Side-chain swaps in a nanobody directed at CheD 2

The target is the probable chemoreceptor glutamine deamidase CheD 2 from Anaeromyxobacter.

Target sequence: MSLVTVGIGDLAVTGDPRAVIVTHGLGSCIALVAWDPGLRVGGMLHFQLPASALSPERALDAPGTFADTGIPLLFHRLYARGCRKEALVVKAAGGGSFNDRGGAFDIGRRNHAAMWRILRHARVAVVAEDVGGSRSRTVRLFLDSGRVTVQSGDQVAPL

Starting nanobody, numbered sequentially along the chain: QVQLVESGGGSVQAGGSLRLSCAASGTTLILNLMGWFRQAPGKEREGVAALTTIGGKTYYADSVKGRFTVSLDNAKNTVYLQMNSLKPEDTALYYCAAGNLLADGALRPEEYDYWGQGTQVTVSA

Computed backbone of the complex, before any changes:
């Protein structure tokens, strides 16, 4: 088993059947997972913020930080491996709310809305979500099967 | 609304060069894929070159690889197609197009939502 760790604003794509892609500490951030069952290629993005306009220089240096730059980068890296958009199984987790002083500061909700807007416009379905709430999440993609798990505290559930 | 305006077409002798420009306006920052297509009389529209505005990945048809270069000027919101070593078979109406953030098949016209009016390129022997 080979662990591939994805940090905040980072992404990974691999076809190694021994790999497990993992990201930890999802608060208001979202992990977006895509899997091609035919090619057995998968990827994970951990984005932190909804829009690159918030910091254009960071978008150039670390495009995975934002939904609107990171999500396209994830999909195009999968396409570079031969994946087709319609074959990808897409799942998401995270987007929690931890300091609700009002909706305008709810980054988790804004991240989820931005992801939804991008994917819906591109006609990409999300087949499973574990979003919202107020708990921290760890997400794993197992490349031997395409199985995705979400861990919160001592509970681990399939996604 | 996204609007695309091509310029730079014209007539040139074989072996010559032209640079096409595509000025984009409207909500262009949400679009990730910009492409150049061409259509010769009696033929179907074909993809020529494309680039992702995020990540900078470029794509070329085999028939133009090594001769054409697609590039982006973010400051001017303009996409360019540098066409070198032109051949008579490059004669066509050239279109700029913009696709959605997650378009795949970068040279497939079906992945593009917005199209310019086209600019004619004529290459004489």
């Amino acid at each position: 088993m080979s662990l591939v760790t994805v940090g905040i604003g980072d992404l990974a794509v691999t076809g190694d059947p021994r790999a497990v892609i993992v990201t930890h500490g999802l608060g208001s951030c979202i992990a977006l997972v895509a899997w091609d069952p035919g090619l057995r290629v998968g990827g994970m993005l951990h984005f932190q913020l909804p829009a690159s306009a918030l910091s254009p220089e960071r978008a150039l240096d670390a495009p995975g930080t934002f939904a609107d730059t990171g999500i396209p980068l994830l999909f195009h890296r999968l396409y570079a491996r031969g994946c087709r958009k319609e074959a990808l199984v897409v799942k998401a987790a995270g987007g929690g709310s931890f300091n609700d002083r009002g909706g305008a500061f709810d980054i988790g909700r804004r991240n989820h809305a931005a992801m939804w807007r991008i994917l819906r416009h591109a006609r990409v379905a999300v087949v499973a979500e574990d979003v919202g709430g107020s708990r921290s999440r760890t997400v794993r993609l197992f490349l031997d099967s395409g199985r995705v798990t979400v861990q919160s505290g001592d509970q681990v559930a399939p996604l | 609304q996204v609007q695309l305006v091509e310029s730079g077409g014209g007539s040139v002798q074989a072996g010559g060069s032209l640079r096409l420009s595509c000025a984009a306006s409207g909500t262009t920052l949400i679009l990730n894929l910009m492409g150049w297509f061409r259509q010769a009389p009696g033929k179907e529209r074909e993809g020529v070159a494309a680039l992702t505005t995020i990540g900078g990945k470029t794509y070329y048809a085999d028939s133009v690889k090594g001769r054409f270069t697609v590039s982006l000027d973010n400051a001017k919101n303009t996409v360019y197609l540098q066409m070198n070593s032109l051949k008579p078979e490059d004669t066509a109406l050239y279109y700029c197009a913009a696709g959605n953030l997650l378009a795949d098949g970068a040279l497939r016209p079906e992945e593009y939502d917005y199209w310019g009016q086209g600019t004619q390129v004529t290459v004489s022997a």

Every structure and outcome described here is a computational prediction of the interface, not a laboratory measurement.

1. The first step combines N100->T and D104->G in the binder's CDR3. N100 rests on target A122, while D104 lies against target Y79, forms a salt bridge with R84 and hydrogen-bonds to the K85 backbone. The pair is predicted to weaken affinity, so the starting design remains the reference. No reliable pose emerges. Glycine cannot make the side-chain contacts of aspartate, but either swap could be responsible.

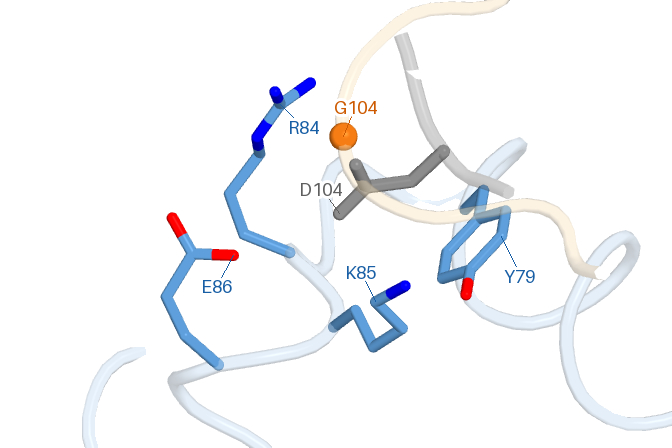
D104->G, laid onto the earlier design's pose near target Y79, R84, K85 and E86, with the old side chain gray, the new one orange and target residues blue. Dashes in these pictures mark polar contacts in a single prediction; the discussion ignores those that don't recur across predictions.

2. N32->A in CDR1 is paired with D113->N in CDR3. N32 touches target P72 and hydrogen-bonds to H76; D113 only grazes target H121. Carrying both, the nanobody is probably a weaker binder than the reference. Its placement becomes uncertain, and the loss of a polar group at 32 cannot be separated from the loss of charge at 113.

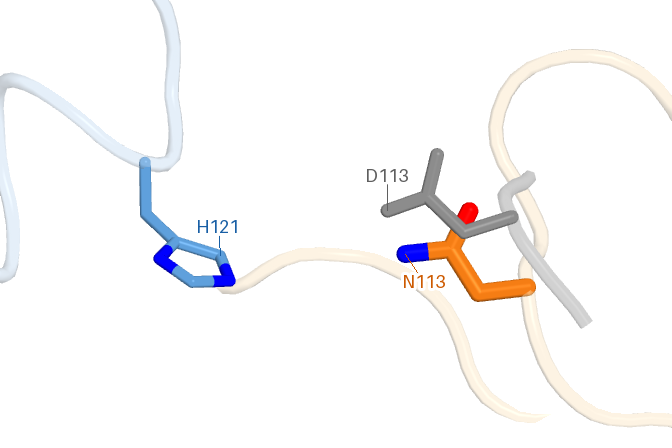
D113->N beside target H121.

3. N100->L alone replaces the amide resting on target A122 with a hydrocarbon of similar size. Engagement with the target will likely be impaired. The model finds no dependable arrangement, suggesting that this position needs the polarity or shape of asparagine despite its nonpolar neighbour.

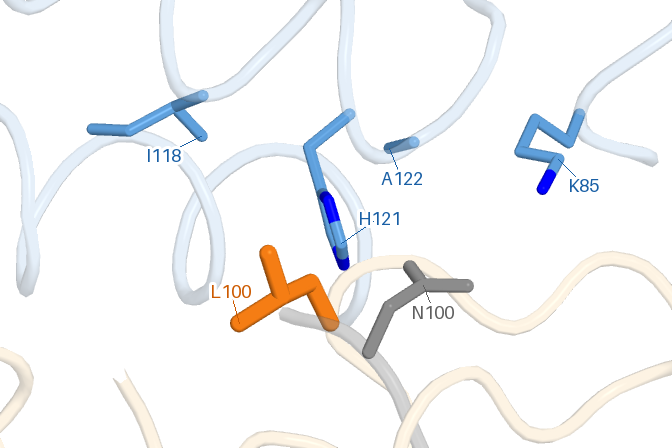
N100->L among target K85, I118, H121 and A122.

4. G55->P in CDR2 accompanies E110->D in CDR3, and neither original residue has a steady contact with the target. The swaps likely make a tighter binder, and this design becomes the reference. P55 now lies against target H76, while D110 makes no lasting contact. Proline may add packing surface and stiffen the loop, although its effect is not isolated.

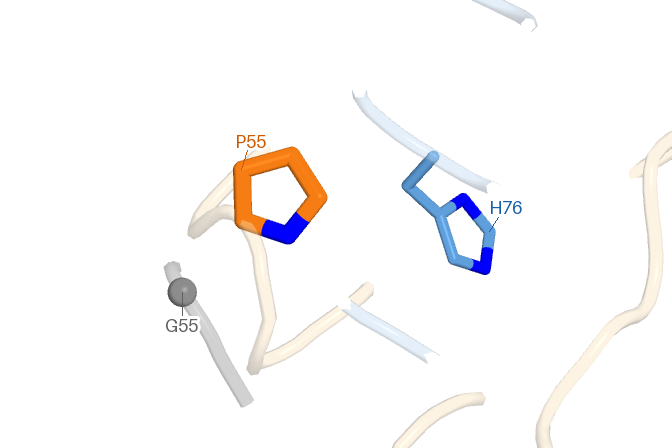
G55->P beside target H76.

5. L102->I alters a CDR3 residue that sits against target I71, P72, F75, I118 and A122, its backbone hydrogen-bonded to Y79. Predicted affinity improves, and the swap is kept. Isoleucine retains the Y79 bond but trades P72 and I118 for K85 and V124. Binder D104 gains packing against target R84, while binder L101 loses a backbone bond to H76. Branching closer to the backbone may suit this largely hydrophobic patch between helices.

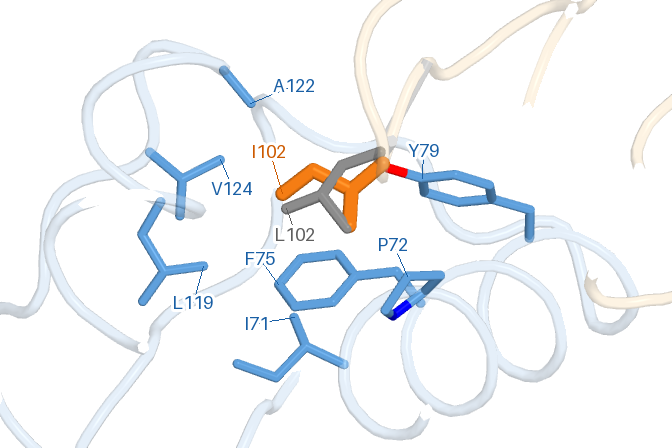
L102->I among target I71, P72, F75, Y79, L119, A122 and V124.

6. D104->L and D113->F exchange two binder acids for hydrophobic residues. D104 meets target Y79, R84 and K85, bonding to the K85 backbone, and D113 brushes H121. With these swaps the nanobody is probably a far weaker binder than the reference. No credible pose remains. Leucine is plausibly a poor partner for the basic R84 and K85, though F113 may contribute.

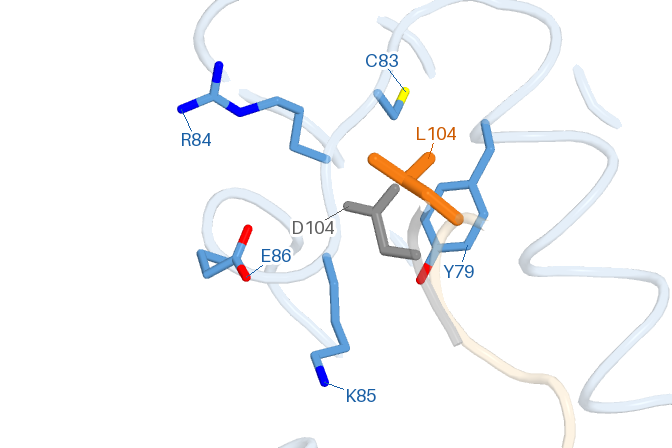
D104->L near target Y79, C83, R84, K85 and E86.

7. I102->F comes with D110->E, a return to the starting residue. Binder I102 contacts target I71, F75, K85, A122 and V124 and bonds to Y79, whereas D110 has no steady partner. If the binder takes on both, engagement will likely be severely impaired. The complex is not confidently placed. An aromatic ring may be too bulky at 102, but this step cannot apportion the loss.

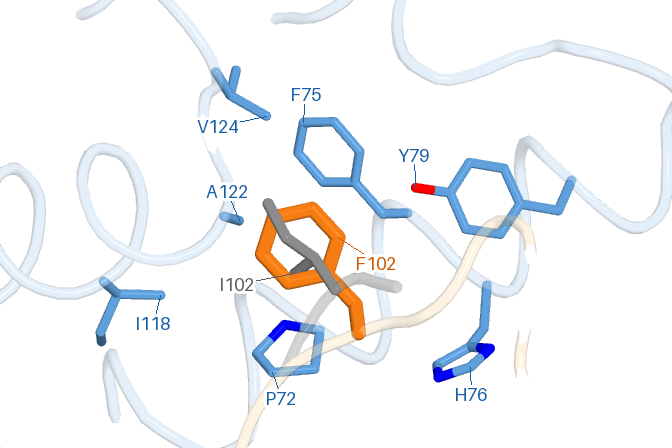
I102->F among target P72, F75, H76, Y79, I118, A122 and V124.

8. E111->I changes the CDR3 glutamate that forms a salt bridge with target K85. The swap likely makes the binder much looser. It yields no trustworthy pose, and since isoleucine cannot pair with lysine, lost charge complementarity is a reasonable explanation.

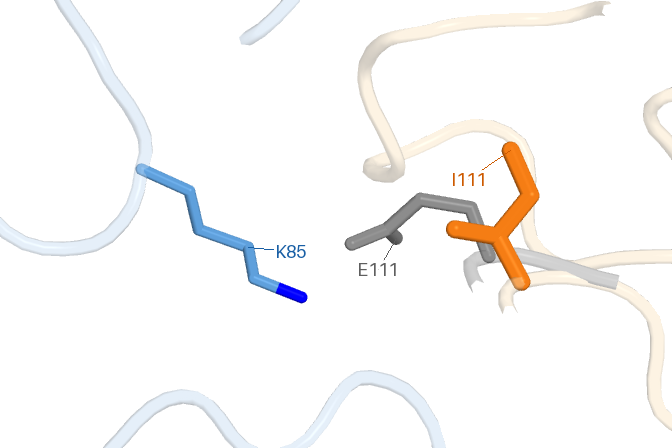
E111->I beside target K85.

9. P55->V replaces the binder proline lying against target H76. The prediction is a sharp fall in affinity. The binding mode becomes uncertain even though valine is similarly small and nonpolar, which suggests that proline's ring shape or backbone constraint matters more than its hydrophobicity.

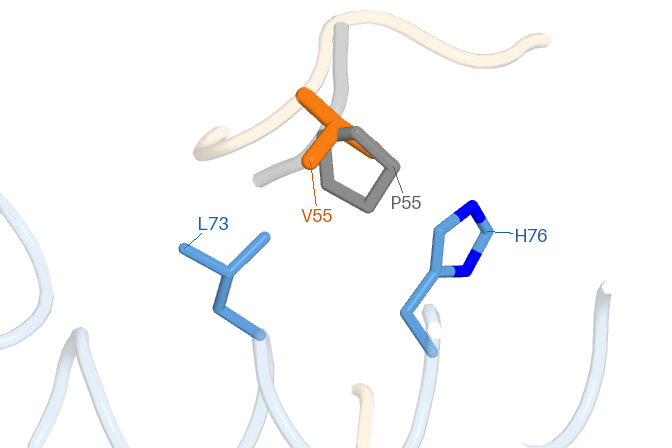
P55->V near target L73 and H76.

10. N32->F enlarges a binder residue that by now only skims target P72 and H76. Carrying it, the nanobody is probably a stronger binder, and it becomes the reference. F32 itself has no steady target contact. Instead, binder L31 reaches target D68, I54 reaches P63 and P55 reaches L73, while binder L101 loses I118 and I102 loses I71 and V124. The benefit seems indirect, perhaps a reseating of CDR1 and CDR2.

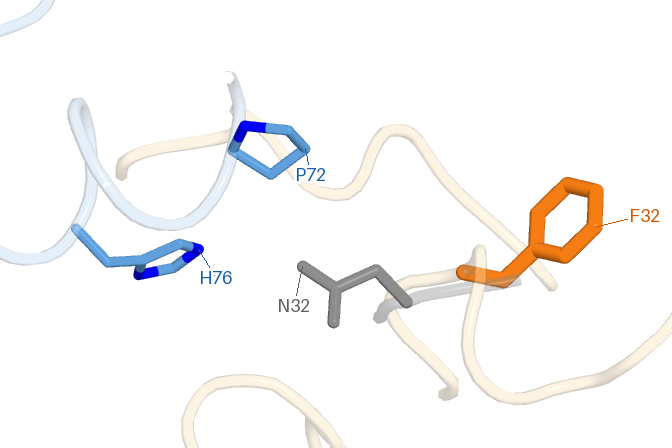
N32->F near target P72 and H76.

11. N100->H revisits a binder residue that now lies against target H121 and A122 and hydrogen-bonds to the H121 backbone. Engagement will likely be greatly impaired. Histidine keeps the packing but not the bond; binder D113 gains contact with H121, and L31 loses target D68. Since leucine is also disfavoured here, the particular geometry of the asparagine amide appears to matter.

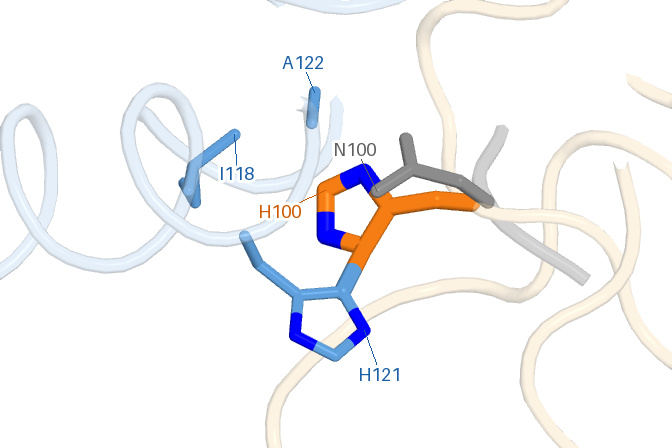
N100->H near target I118, H121 and A122.

12. R108->P changes a CDR3 residue without a steady target contact. It likely leaves the binder far looser than the reference. P108 makes no lasting contact either, but binder N100 loses its bond to the H121 backbone and L31 leaves target D68, while F32 gains P72. Proline may distort the loop and so disturb contacts some distance away.

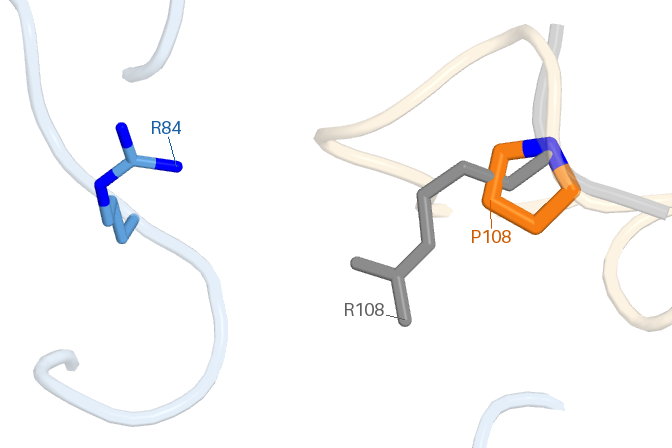
R108->P near target R84.

13. I102->F is combined with D104->S. Binder I102 currently touches target P72, F75 and A122 and bonds to Y79; D104 contacts Y79, pairs with R84 and bonds to the K85 backbone. Predicted affinity drops steeply. F102 additionally reaches I71, I118 and L119, but S104 keeps only Y79. Binder N100 loses its H121 bond and A122 contact, and D113 loses a bond to H121. The extra hydrophobic contact apparently fails to offset these losses.

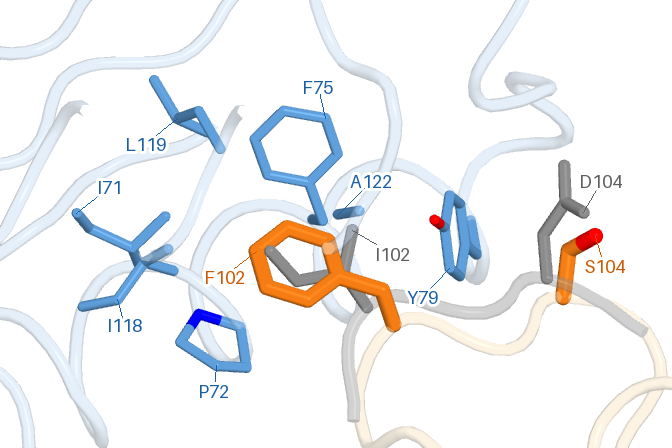
I102->F and D104->S, with target I71, P72, F75, Y79, I118, L119 and A122.

14. A103->S and G105->D flank binder D104. A103 lightly touches target H76 and Y79, and G105 has no steady partner. With this pair the nanobody is probably a stronger binder, and both swaps are carried forward. S103 touches the same residues just as lightly, and D105 makes no lasting contact. The contacts do not explain the gain, and neither swap can be credited alone.

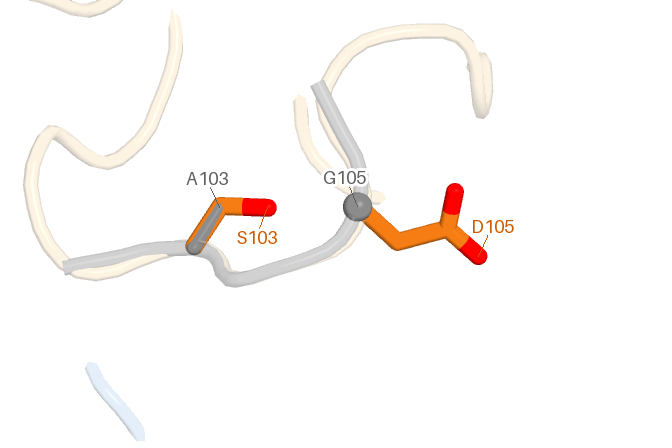
A103->S and G105->D, with no target residue close enough to be drawn.

15. S103->V puts a branched, nonpolar side chain where the binder's serine grazes target H76 and Y79. Engagement will likely be impaired. Valine remains equally peripheral, yet its neighbours suffer: I102 loses the backbone bond to Y79 and D104 its packing on K85, although N100 gains a bond to H121. The larger residue may shift this stretch of backbone.

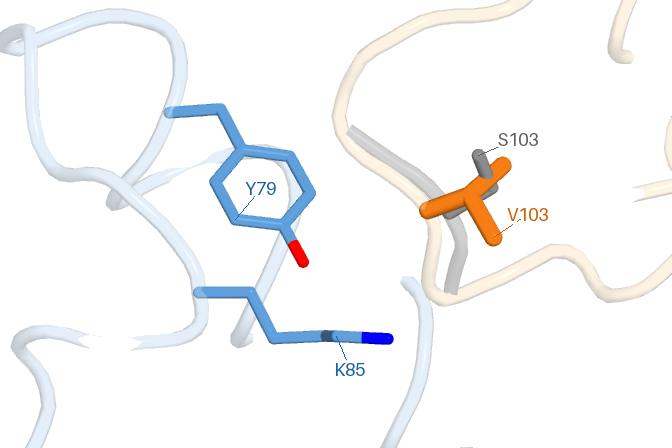
S103->V near target Y79 and K85.

16. L31->F in CDR1 is joined by P55->G. Binder L31 rests on target D68, and P55 on L73 and H76. Together they likely make a much looser binder. Neither replacement holds a steady contact. Binder F32 settles against target P72, L73 and H76, while I54 loses L60 and N100 loses its H121 bond and A122 contact. The binder appears to shift as a whole, though the two effects are not separated.

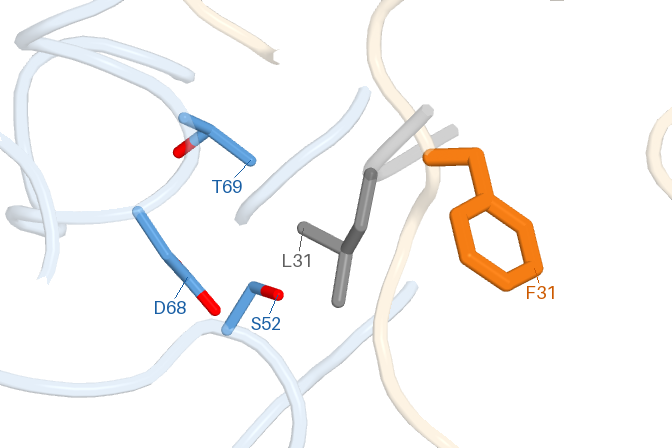
L31->F near target S52, D68 and T69.

17. I102->F is made alone, at the binder residue touching target P72, F75 and A122 and bonded to Y79. It is predicted to weaken affinity greatly. Phenylalanine keeps those contacts and adds I71, K85, I118, L119 and V124, but binder N100 loses its bond to the H121 backbone and D104 its packing on K85. The ring probably fills the patch at the cost of displacing its neighbours, consistent with steps 7 and 13.

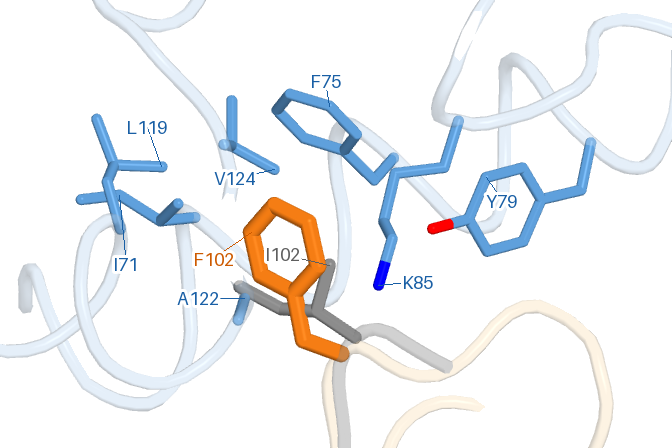
I102->F among target I71, F75, Y79, K85, L119, A122 and V124.

The best design is the reference from step 14, carrying N32->F, G55->P, L102->I, A103->S, G105->D and E110->D. Its interface is modelled with confidence, and it is predicted to bind far better than the starting nanobody.

Final sequence: QVQLVESGGGSVQAGGSLRLSCAASGTTLILFLMGWFRQAPGKEREGVAALTTIPGKTYYADSVKGRFTVSLDNAKNTVYLQMNSLKPEDTALYYCAAGNLISDDALRPDEYDYWGQGTQVTVSA

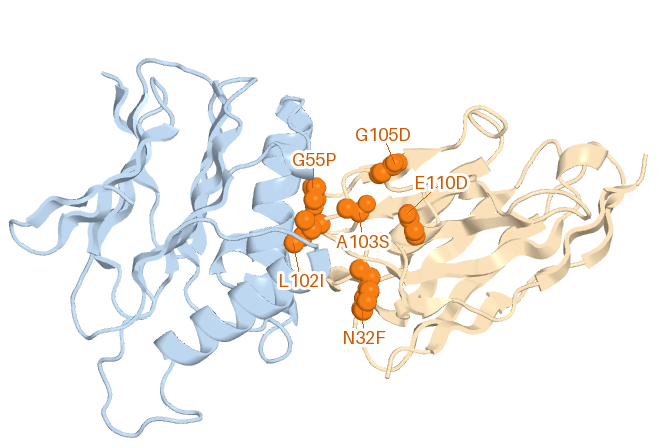
The final complex, with the target pale blue, the binder pale orange and side chains that differ from the start as orange spheres.

Against this target, the predictions favour a CDR3 that combines compact hydrophobic packing with well-placed polar groups. Binder L101 and I102 cover the helical surface around target P72, F75 and A122, with backbone bonds to H76 and Y79; at 102, isoleucine is preferred to leucine and strongly to phenylalanine. Binder 100 favours asparagine, bonded to the backbone of target H121, a residue that binder D113 also engages. Acidic side chains suit target R84 and K85: D104 meets both, although it is never changed alone, and E111 is worth keeping even though its salt bridge is not among the final contacts.

Outside CDR3, the predictions favour proline at 55 against target L73 and H76, with I54 on L60, P63, T69 and L73, L31 on D68, and phenylalanine at 32 in an apparently supporting role. They disfavour leucine or histidine at 100, valine at 55 or 103, proline at 108 and hydrophobic replacements for the acids. Added contact is not in itself a predicted gain when it costs the polar interactions on either side of I102.